Fitting a nanobody to a bacterial oxidoreductase

The surface this nanobody covered was mostly helical, with a few loop residues alongside, and it mixed aromatic side chains with polar and charged ones. It belonged to an oxidoreductase from a Rhodospirillaceae bacterium. Every structure and binding effect here was computed, and none was measured.

The target sequence was: MTLIKDGAVADDAWTYLGDNDGPLGDRPVIIDFARWRSNDTDLAAHNGPLGIRMRSDQPPALIEPDLGRFDLVALEFPAIADGRSYSHARILRDRYGFRKDLRAVGDVIEDQMFFMARSGINEFELAEDRDTARAIAALSDFSVAYQAASDDLTPAYKLRHGSAID

The starting nanobody was: QVQLVESGGGLVQAGGSLRLSCTASGYTGRFDTEAWYRQAPGKERELVAAILKNGEPRYADSVKGRFTISRDNTKNTVSLQMDSLKPEDTAVYYCNAFLIDIEGDSAYMFWGQGTQVTVSS

The predicted pose of the binder on its target:
């Protein structure tokens, strides 16, 4: 897997943990929604960065009360024809005002990354058999379009960093 | 049902111009993004130009300065003016529209049938 963040290849600081994996430590970890709902002792004690992975059948309303805890939401695209996570990204950005990282995971291909960016997604897990250079070039050519057209407002992550443009 | 219909393709000499049009039917609202893609024989389909919901155009580097995308909301039509055509522009050009449907908890990508553009040297 290659991580593309804000139009460039990036090192992935996040670790995906299964429901029974522990201890969490202080490191950045991504857990599934099922583990969040279980609210186990290791999770309750974790003070480091926390991410949550949502399946396309798990709408963002399920985590809306808790969005202040998450530094990343990973949205699963289980198949090319499944359009639900585009809608979930838009809700998280526009309705819930989530300004931290949104990551596309699962069946992520370069041809759809433009549309994912248009929905407010800024991180992409690209499979190793995909053309990473082509994906970055397409995002770079249209990265300003993503930022300008993501509901005609400056994306929240840029406001948090004090810049309207990168 | 949403249908996209392209027109305006054809054969043209290098240095010439063509204007492609795409008319949408079956949807009366605004798409989130409308775009033109192209696919040359033996190559993957590539994004050529897009027009955003706010009307801002975007272009691939290979066509900047030569192609102009525009939208007429009263006719529900997106056009691609192609000037200074090169043999490398020879491809089937596809109209595309992207719609995020919050109410229906989904998103849709609509494609036209394609129109052939052939640029002879």
């Amino acid at each position: 897997m290659t991580l593309i963040k804000d139009g460039a290849v990036a090192d992935d600081a996040w670790t995906y943990l299964g429901d029974n994996d522990g201890p969490l430590g202080d490191r950045p970890v991504i857990i599934d929604f099922a583990r969040w709902r279980s609210n186990d002792t290791d999770l309750a004690a974790h003070n480091g960065p926390l991410g949550i992975r949502m399946r396309s059948d798990q709408p963002p309303a399920l985590i809306e009360p808790d969005l202040g805890r998450f530094d990343l939401v990973a949205l699963e695209f289980p198949a090319i024809a499944d359009g639900r996570s585009y809608s979930h990204a838009r809700i998280l950005r526009d309705r819930y005002g989530f300004r931290k990282d949104l990551r596309a995971v699962g069946d992520v291909i370069e041809d759809q990354m433009f549309f994912m960016a248009r929905s407010g997604i800024n991180e992409f897990e690209l499979a190793e058999d995909r053309d990473t250079a082509r994906a970055i070039a397409a995002l770079s050519d249209f990265s300003v379009a993503y930022q300008a057209a993501s509901d005609d407002l400056t994306p929240a992550y840029k406001l948090r960093h004090g810049s309207a443009i990168d | 049902q949403v249908q996209l219909v392209e027109s305006g393709g054809g054969l043209v000499q290098a240095g010439g111009s063509l204007r492609l049009s795409c008319t949408a039917s079956g949807y009366t609202g605004r798409f989130d993004t409308e775009a033109w893609y192209r696919q040359a024989p033996g190559k993957e389909r590539e994004l050529v130009a897009a027009i955003l919901k706010n009307g801002e155009p975007r272009y691939a580097d290979s066509v900047k300065g030569r192609f102009t995308i525009s939208r007429d909301n009263t006719k529900n039509t997106v056009s691609l003016q192609m000037d200074s055509l090169k043999p490398e522009d020879t491809a089937v050009y596809y109209c595309n529209a992207f719609l995020i449907d919050i109410e229906g908890d989904s998103a849709y990508m609509f494609w036209g049938q394609g129109t052939q553009v052939t640029v002879s040297s």

Numbering ran sequentially along each chain, without an antibody scheme. At the start, the binder's CDR3 loop lay against target G83, Y86, S87, H88, R90, I91 and F115. CDR1, CDR2 and part of the framework covered target F114, R118 and F142. Each round made one or more swaps in the best design so far, which we will call the parent.

In round one, grafting N54H and D105A onto the parent loosened its predicted grip. Binder position 54 had no lasting contact with the target as either residue. Binder D105 had hydrogen-bonded to target S87 and H88, whereas alanine only grazed them and R84, although binder S106 gained a backbone hydrogen bond to S87. Losing the aspartate's bonds was the likelier cause, but the swaps were not tested apart.

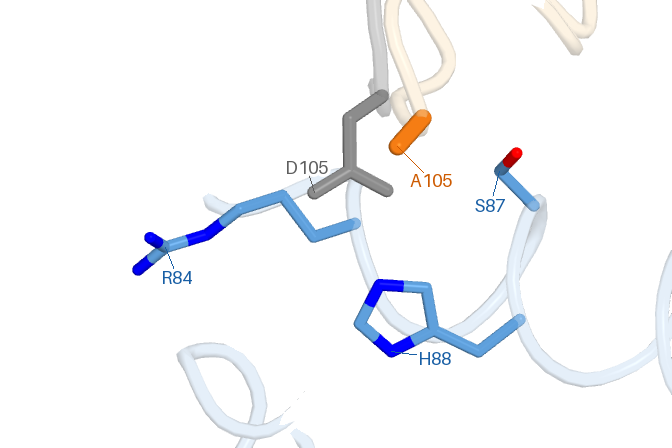
D105A is shown with the old side chain in gray, the new one in orange, and target R84, S87 and H88 in blue. Only one of the repeated predictions is pictured each time, with dashes for its possible hydrogen bonds; the discussion ignores those that don't recur across predictions.

In round two, modelling D105E with A107I suggested far poorer binding. In the parent, D105 bonded to target S87 and H88, while A107 rested on target Y86 and made a backbone-to-backbone hydrogen bond with G83. The variant could not be placed reliably, so we had no new contacts to read. Both swaps added bulk, perhaps too much for a closely fitted loop.

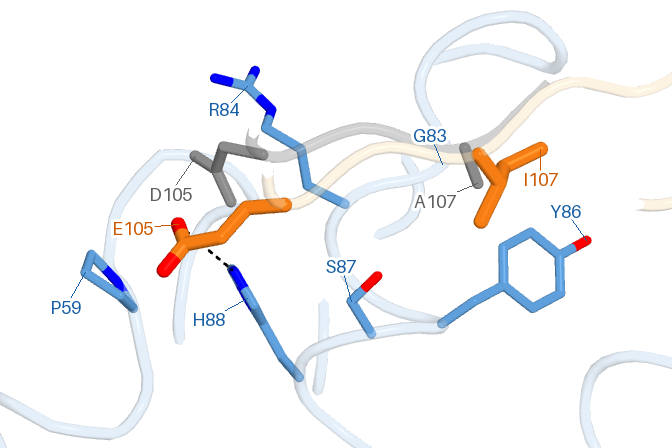
D105E and A107I are shown with target G83, Y86, S87 and H88.

In round three, judged against the parent, Y59F with S106F conferred greatly diminished binding in the model. Binder position 59 brushed target D141 and F142 either way. Binder S106 had only skimmed target G83, R84 and S87, and phenylalanine now pressed on G83 and R84. The binder shifted, its T33 meeting target F115 and its I102 leaving S87. The ring may have displaced the loop, though either swap could have contributed.

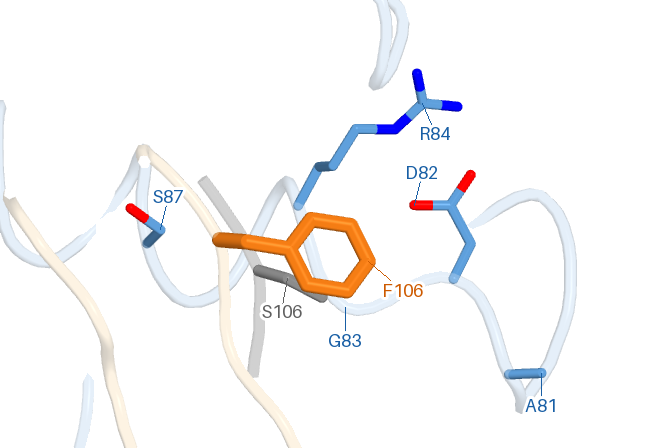
S106F is shown beside target G83, R84 and S87.

In round four, A107Y probably impaired binding, and the predicted loss was large. No dependable pose emerged to compare with alanine's fit against target G83 and Y86. Since this swap came alone, we could infer that a position so near the target backbone had little room for a large side chain, which also fitted the earlier isoleucine result.

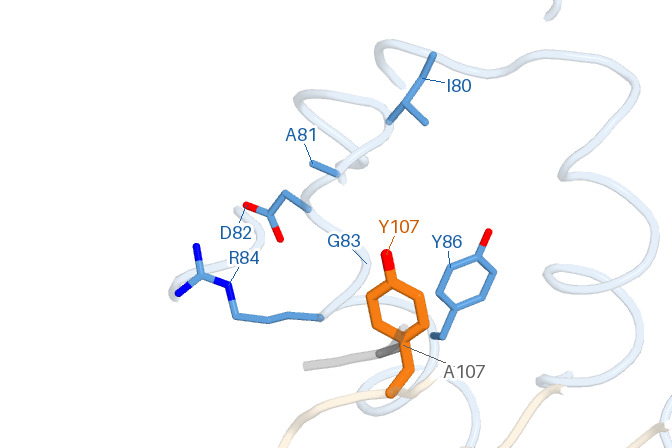
A107Y is shown among target D82, G83, R84 and Y86.

In round five, the computed consequence of S106Y was weakened binding. Unlike the lightly touching serine, tyrosine lay against target D82, G83 and R84 and hydrogen-bonded to the backbone of A81 and G83. Elsewhere, binder D32 and E103 gained salt bridges to target R118 and R95 respectively, and binder N54 bonded to the backbone of S150. These gains did not explain the result. One clue was that binder I102 again left target S87, as it had with phenylalanine, so a ring at 106 may have disturbed the loop's seating.

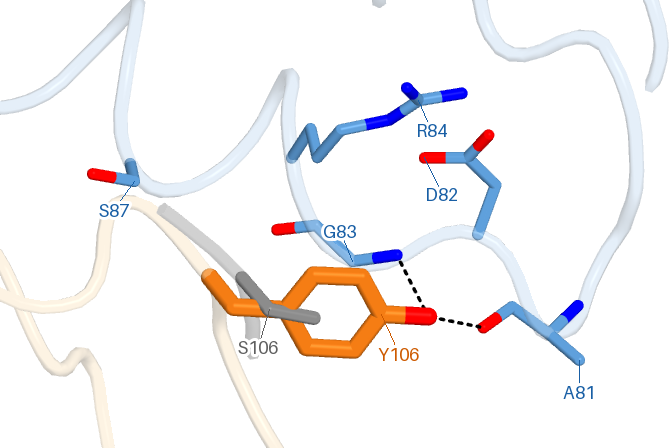
S106Y is shown with target A81, D82, G83 and R84.

In round six, putting E56F and D101G into the parent sharply loosened its modelled grip. Binder position 56 made no consistent contact before or after, and glycine gave up D101's faint touch on target S87. Yet the whole binder moved. Its D32 traded a salt bridge with target R90 for one with R118, its T33 lost a hydrogen bond to R118, and its L47 left F114. Binder T33 and Y37 did gain contacts with target F115 and D111. Glycine may have made CDR3 too flexible, but the pair left that unresolved.

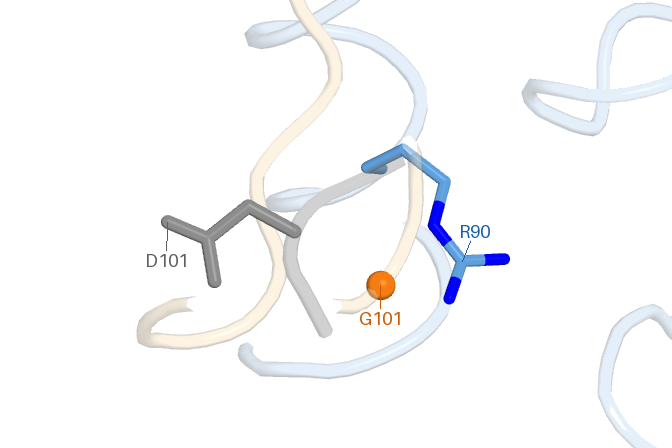
D101G is shown near target R90, with the old binder laid onto the new pose.

In round seven, evaluating T33I with N96V suggested better predicted binding, and this design became the parent. Binder T33 had touched target F114 and hydrogen-bonded to R118. Isoleucine gave up that bond but nestled against F114, F115 and R118. At binder position 96, valine only brushed the F115 that asparagine had leaned on, while binder Y37 gained a hydrogen bond to the backbone of target D111. More hydrocarbon beside these phenylalanines plausibly helped, though the credit belonged to the pair.

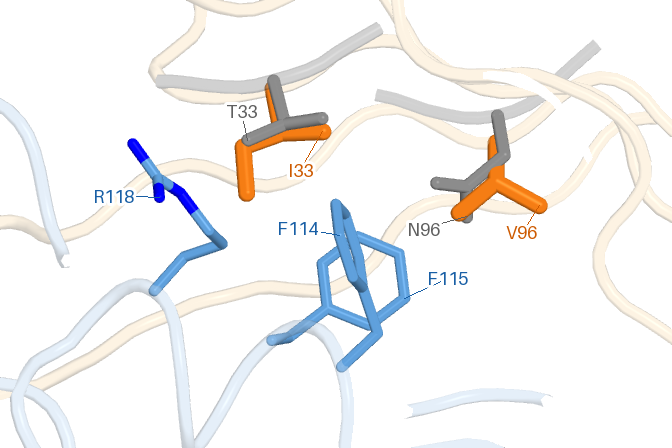
T33I and N96V are shown with target F114, F115 and R118.

In round eight, compared with this new parent, I33W with I100E gave much weaker computed binding. Binder I33 had sat against target F114, F115 and R118, and binder I100 against S87 and R90. The variant found no trustworthy placement. Tryptophan may have been too large, or glutamate too costly to bury even near an arginine.

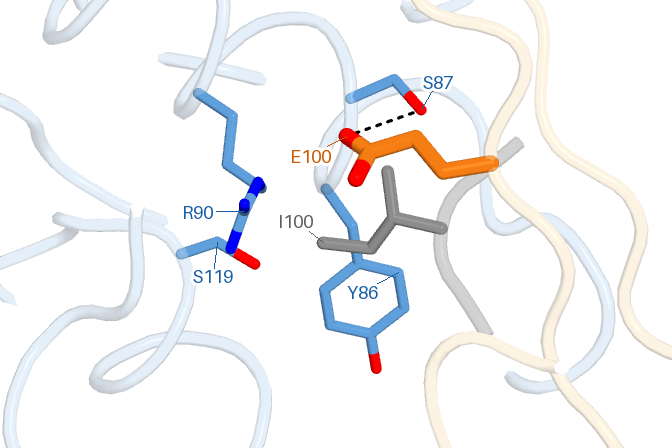
I100E is shown with target Y86, S87, R90 and S119.

In round nine, R58H probably made little difference to binding, according to the model, and the parent stayed. Binder R58 had lain against target F142 and V144, whereas histidine met F114 and F142, and binder A60 lost its contact with F142. It looked like a roughly even trade of packing partners.

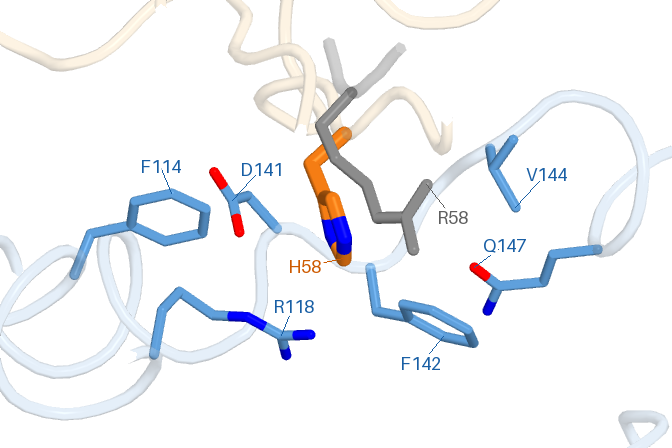
R58H is shown with target F114, F142 and V144.

In round ten, the predicted consequence of N54K with F98I was severely weakened binding. In this parent, N54 hydrogen-bonded to target Q147, and F98 packed against target Y86 and F115. The variant's position was too uncertain to interpret. Removing a ring from aromatic neighbours was a plausible cause, but the lysine could not be excluded.

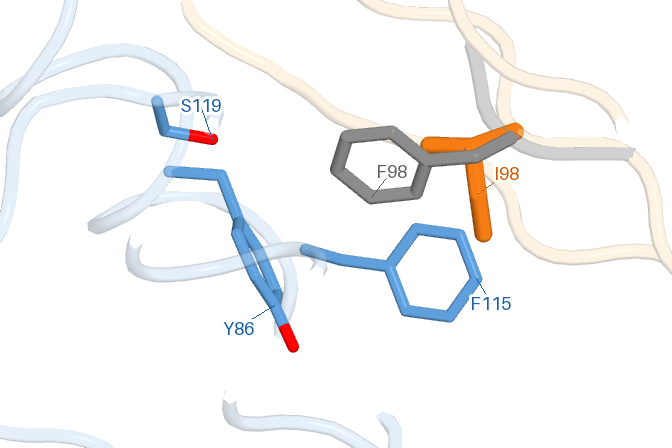
F98I is shown with target Y86, F115 and S119, with the variant laid onto the earlier design's pose.

In round eleven, grafting Y59A onto the parent left its predicted grip about the same, and the swap was not kept. Tyrosine and alanine both only grazed target D141 and F142. The ring thus seemed dispensable, which pointed toward S106F as the trouble in round three, although the parent had since changed.

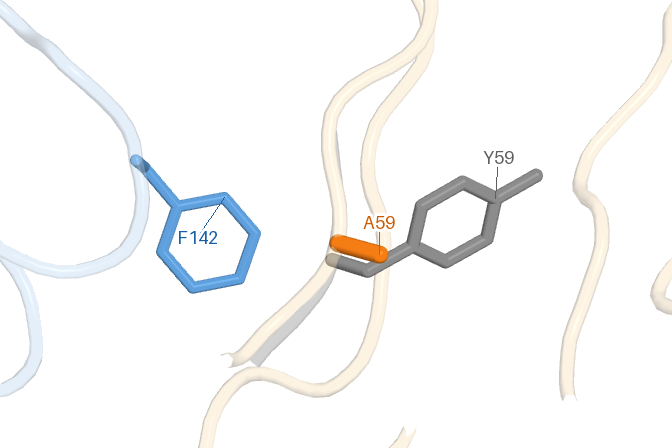
Y59A is shown beside target F142.

In round twelve, modelling S106N suggested better binding, and the swap was carried forward. Where serine had made only glancing contact, asparagine hydrogen-bonded to the backbone of target G83 and R84. Binder R58 also gained a bond to the backbone of target F142. Tyrosine had reached the target backbone too, so the amide's likely advantage was doing so without the bulk of a ring.

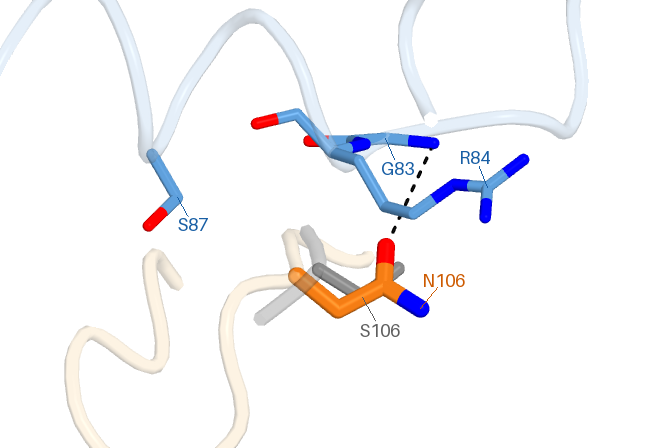
S106N is shown with target G83, R84 and S87.

In round thirteen, judged against the updated parent, N54D conferred no real change in predicted binding and was set aside. Binder N54 had no persistent contact in this parent, and aspartate scarcely reached target Q147. The added charge apparently had little to interact with.

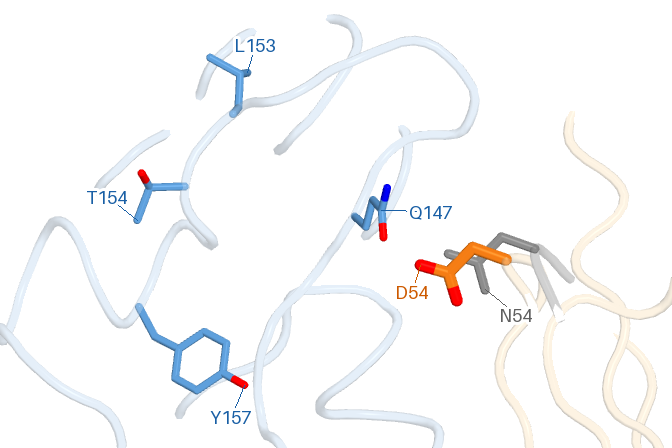
N54D is shown with target Q147, L153, T154 and Y157.

In round fourteen, M109F probably improved binding, going by the computation, and it joined the parent. Methionine had been resting on target F115, while phenylalanine reached Y86, Q112 and F115. A broad, rigid ring likely filled the space beside these aromatic residues better than a flexible chain did.

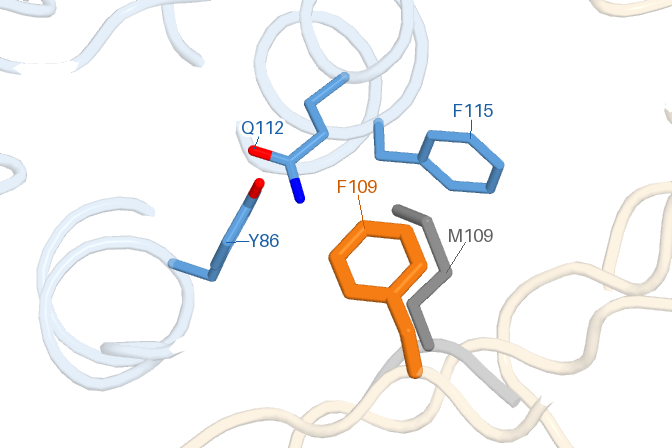
M109F is shown with target Y86, Q112 and F115.

In round fifteen, the expected consequence of I102L was preserved binding, and the parent stayed. Both side chains lay against target S87, R90 and I91, suggesting that this spot accepted either branching pattern in a hydrophobic residue of that size.

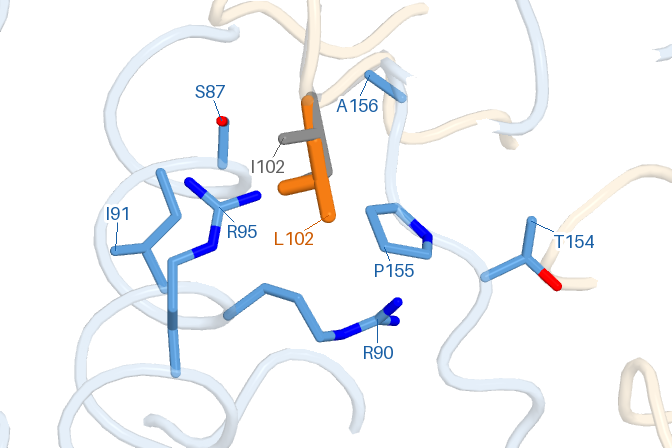
I102L is shown with target S87, R90 and I91, with the old binder laid onto the new pose.

In round sixteen, introducing R58H into the current parent left its modelled grip essentially unchanged, and it was not adopted. Arginine had touched target F142 while sitting near the like-charged R118. Histidine met F114 and F142, and binder A60 again lost F142. Any relief from repulsion may have been offset by that loss.

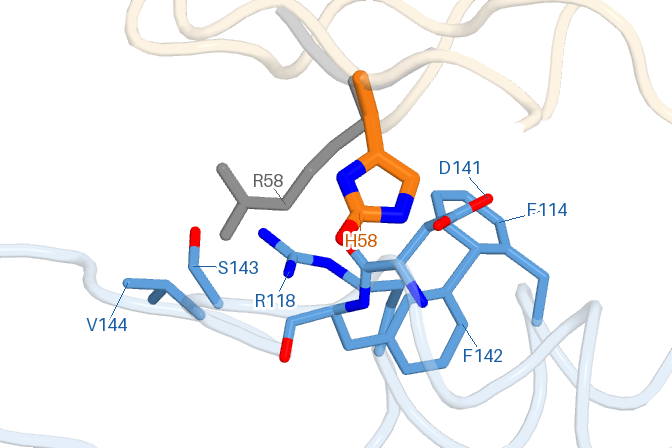
R58H is shown with target F114, R118 and F142.

The best design overall came from round fourteen and carried T33I, N96V, S106N and M109F. Its predicted binding was far better than that of the starting nanobody, and its interface was modelled with confidence.

Its sequence was: QVQLVESGGGLVQAGGSLRLSCTASGYTGRFDIEAWYRQAPGKERELVAAILKNGEPRYADSVKGRFTISRDNTKNTVSLQMDSLKPEDTAVYYCVAFLIDIEGDNAYFFWGQGTQVTVSS

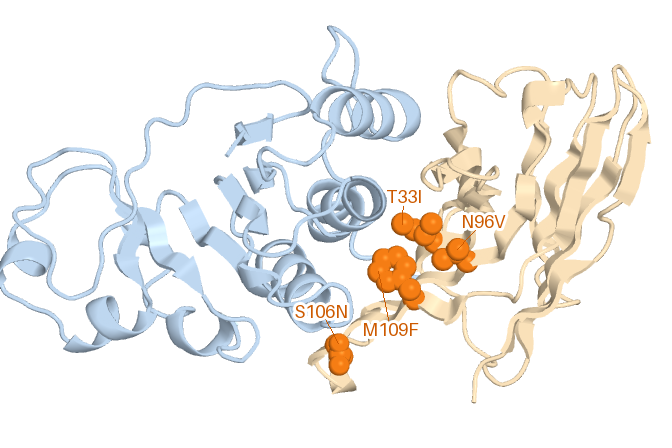
The whole final complex is shown with the target in pale blue, the binder in pale orange, and the side chains that differ from the start as orange spheres.

So what did this target want from a binder? The predictions favored hydrophobic cover over target Y86, F114 and F115, with phenylalanine at binder 109, F98 retained beside it, and isoleucine at 33 paired with valine at 96. Along target G83 to H88, they favored compact residues able to make hydrogen bonds: aspartate at binder 105, asparagine at 106, and alanine at 107, bonding through its backbone. Binder I100 and either isoleucine or leucine at 102 covered target S87 and R90. Binder D32 and R45 supplied salt bridges to target R90 and D111, and binder L47 covered F114 and F142, though these positions were never varied.

The single swaps at binder 54, 58 and 59 mattered little. The predictions argued against aromatic rings at 106 and bulk at 107, and, less certainly because those swaps came in pairs, against tryptophan at 33, isoleucine at 98, glutamate at 100, glycine at 101, or replacing D105. They favored added contact where the side chain appeared to fit without unseating its neighbours.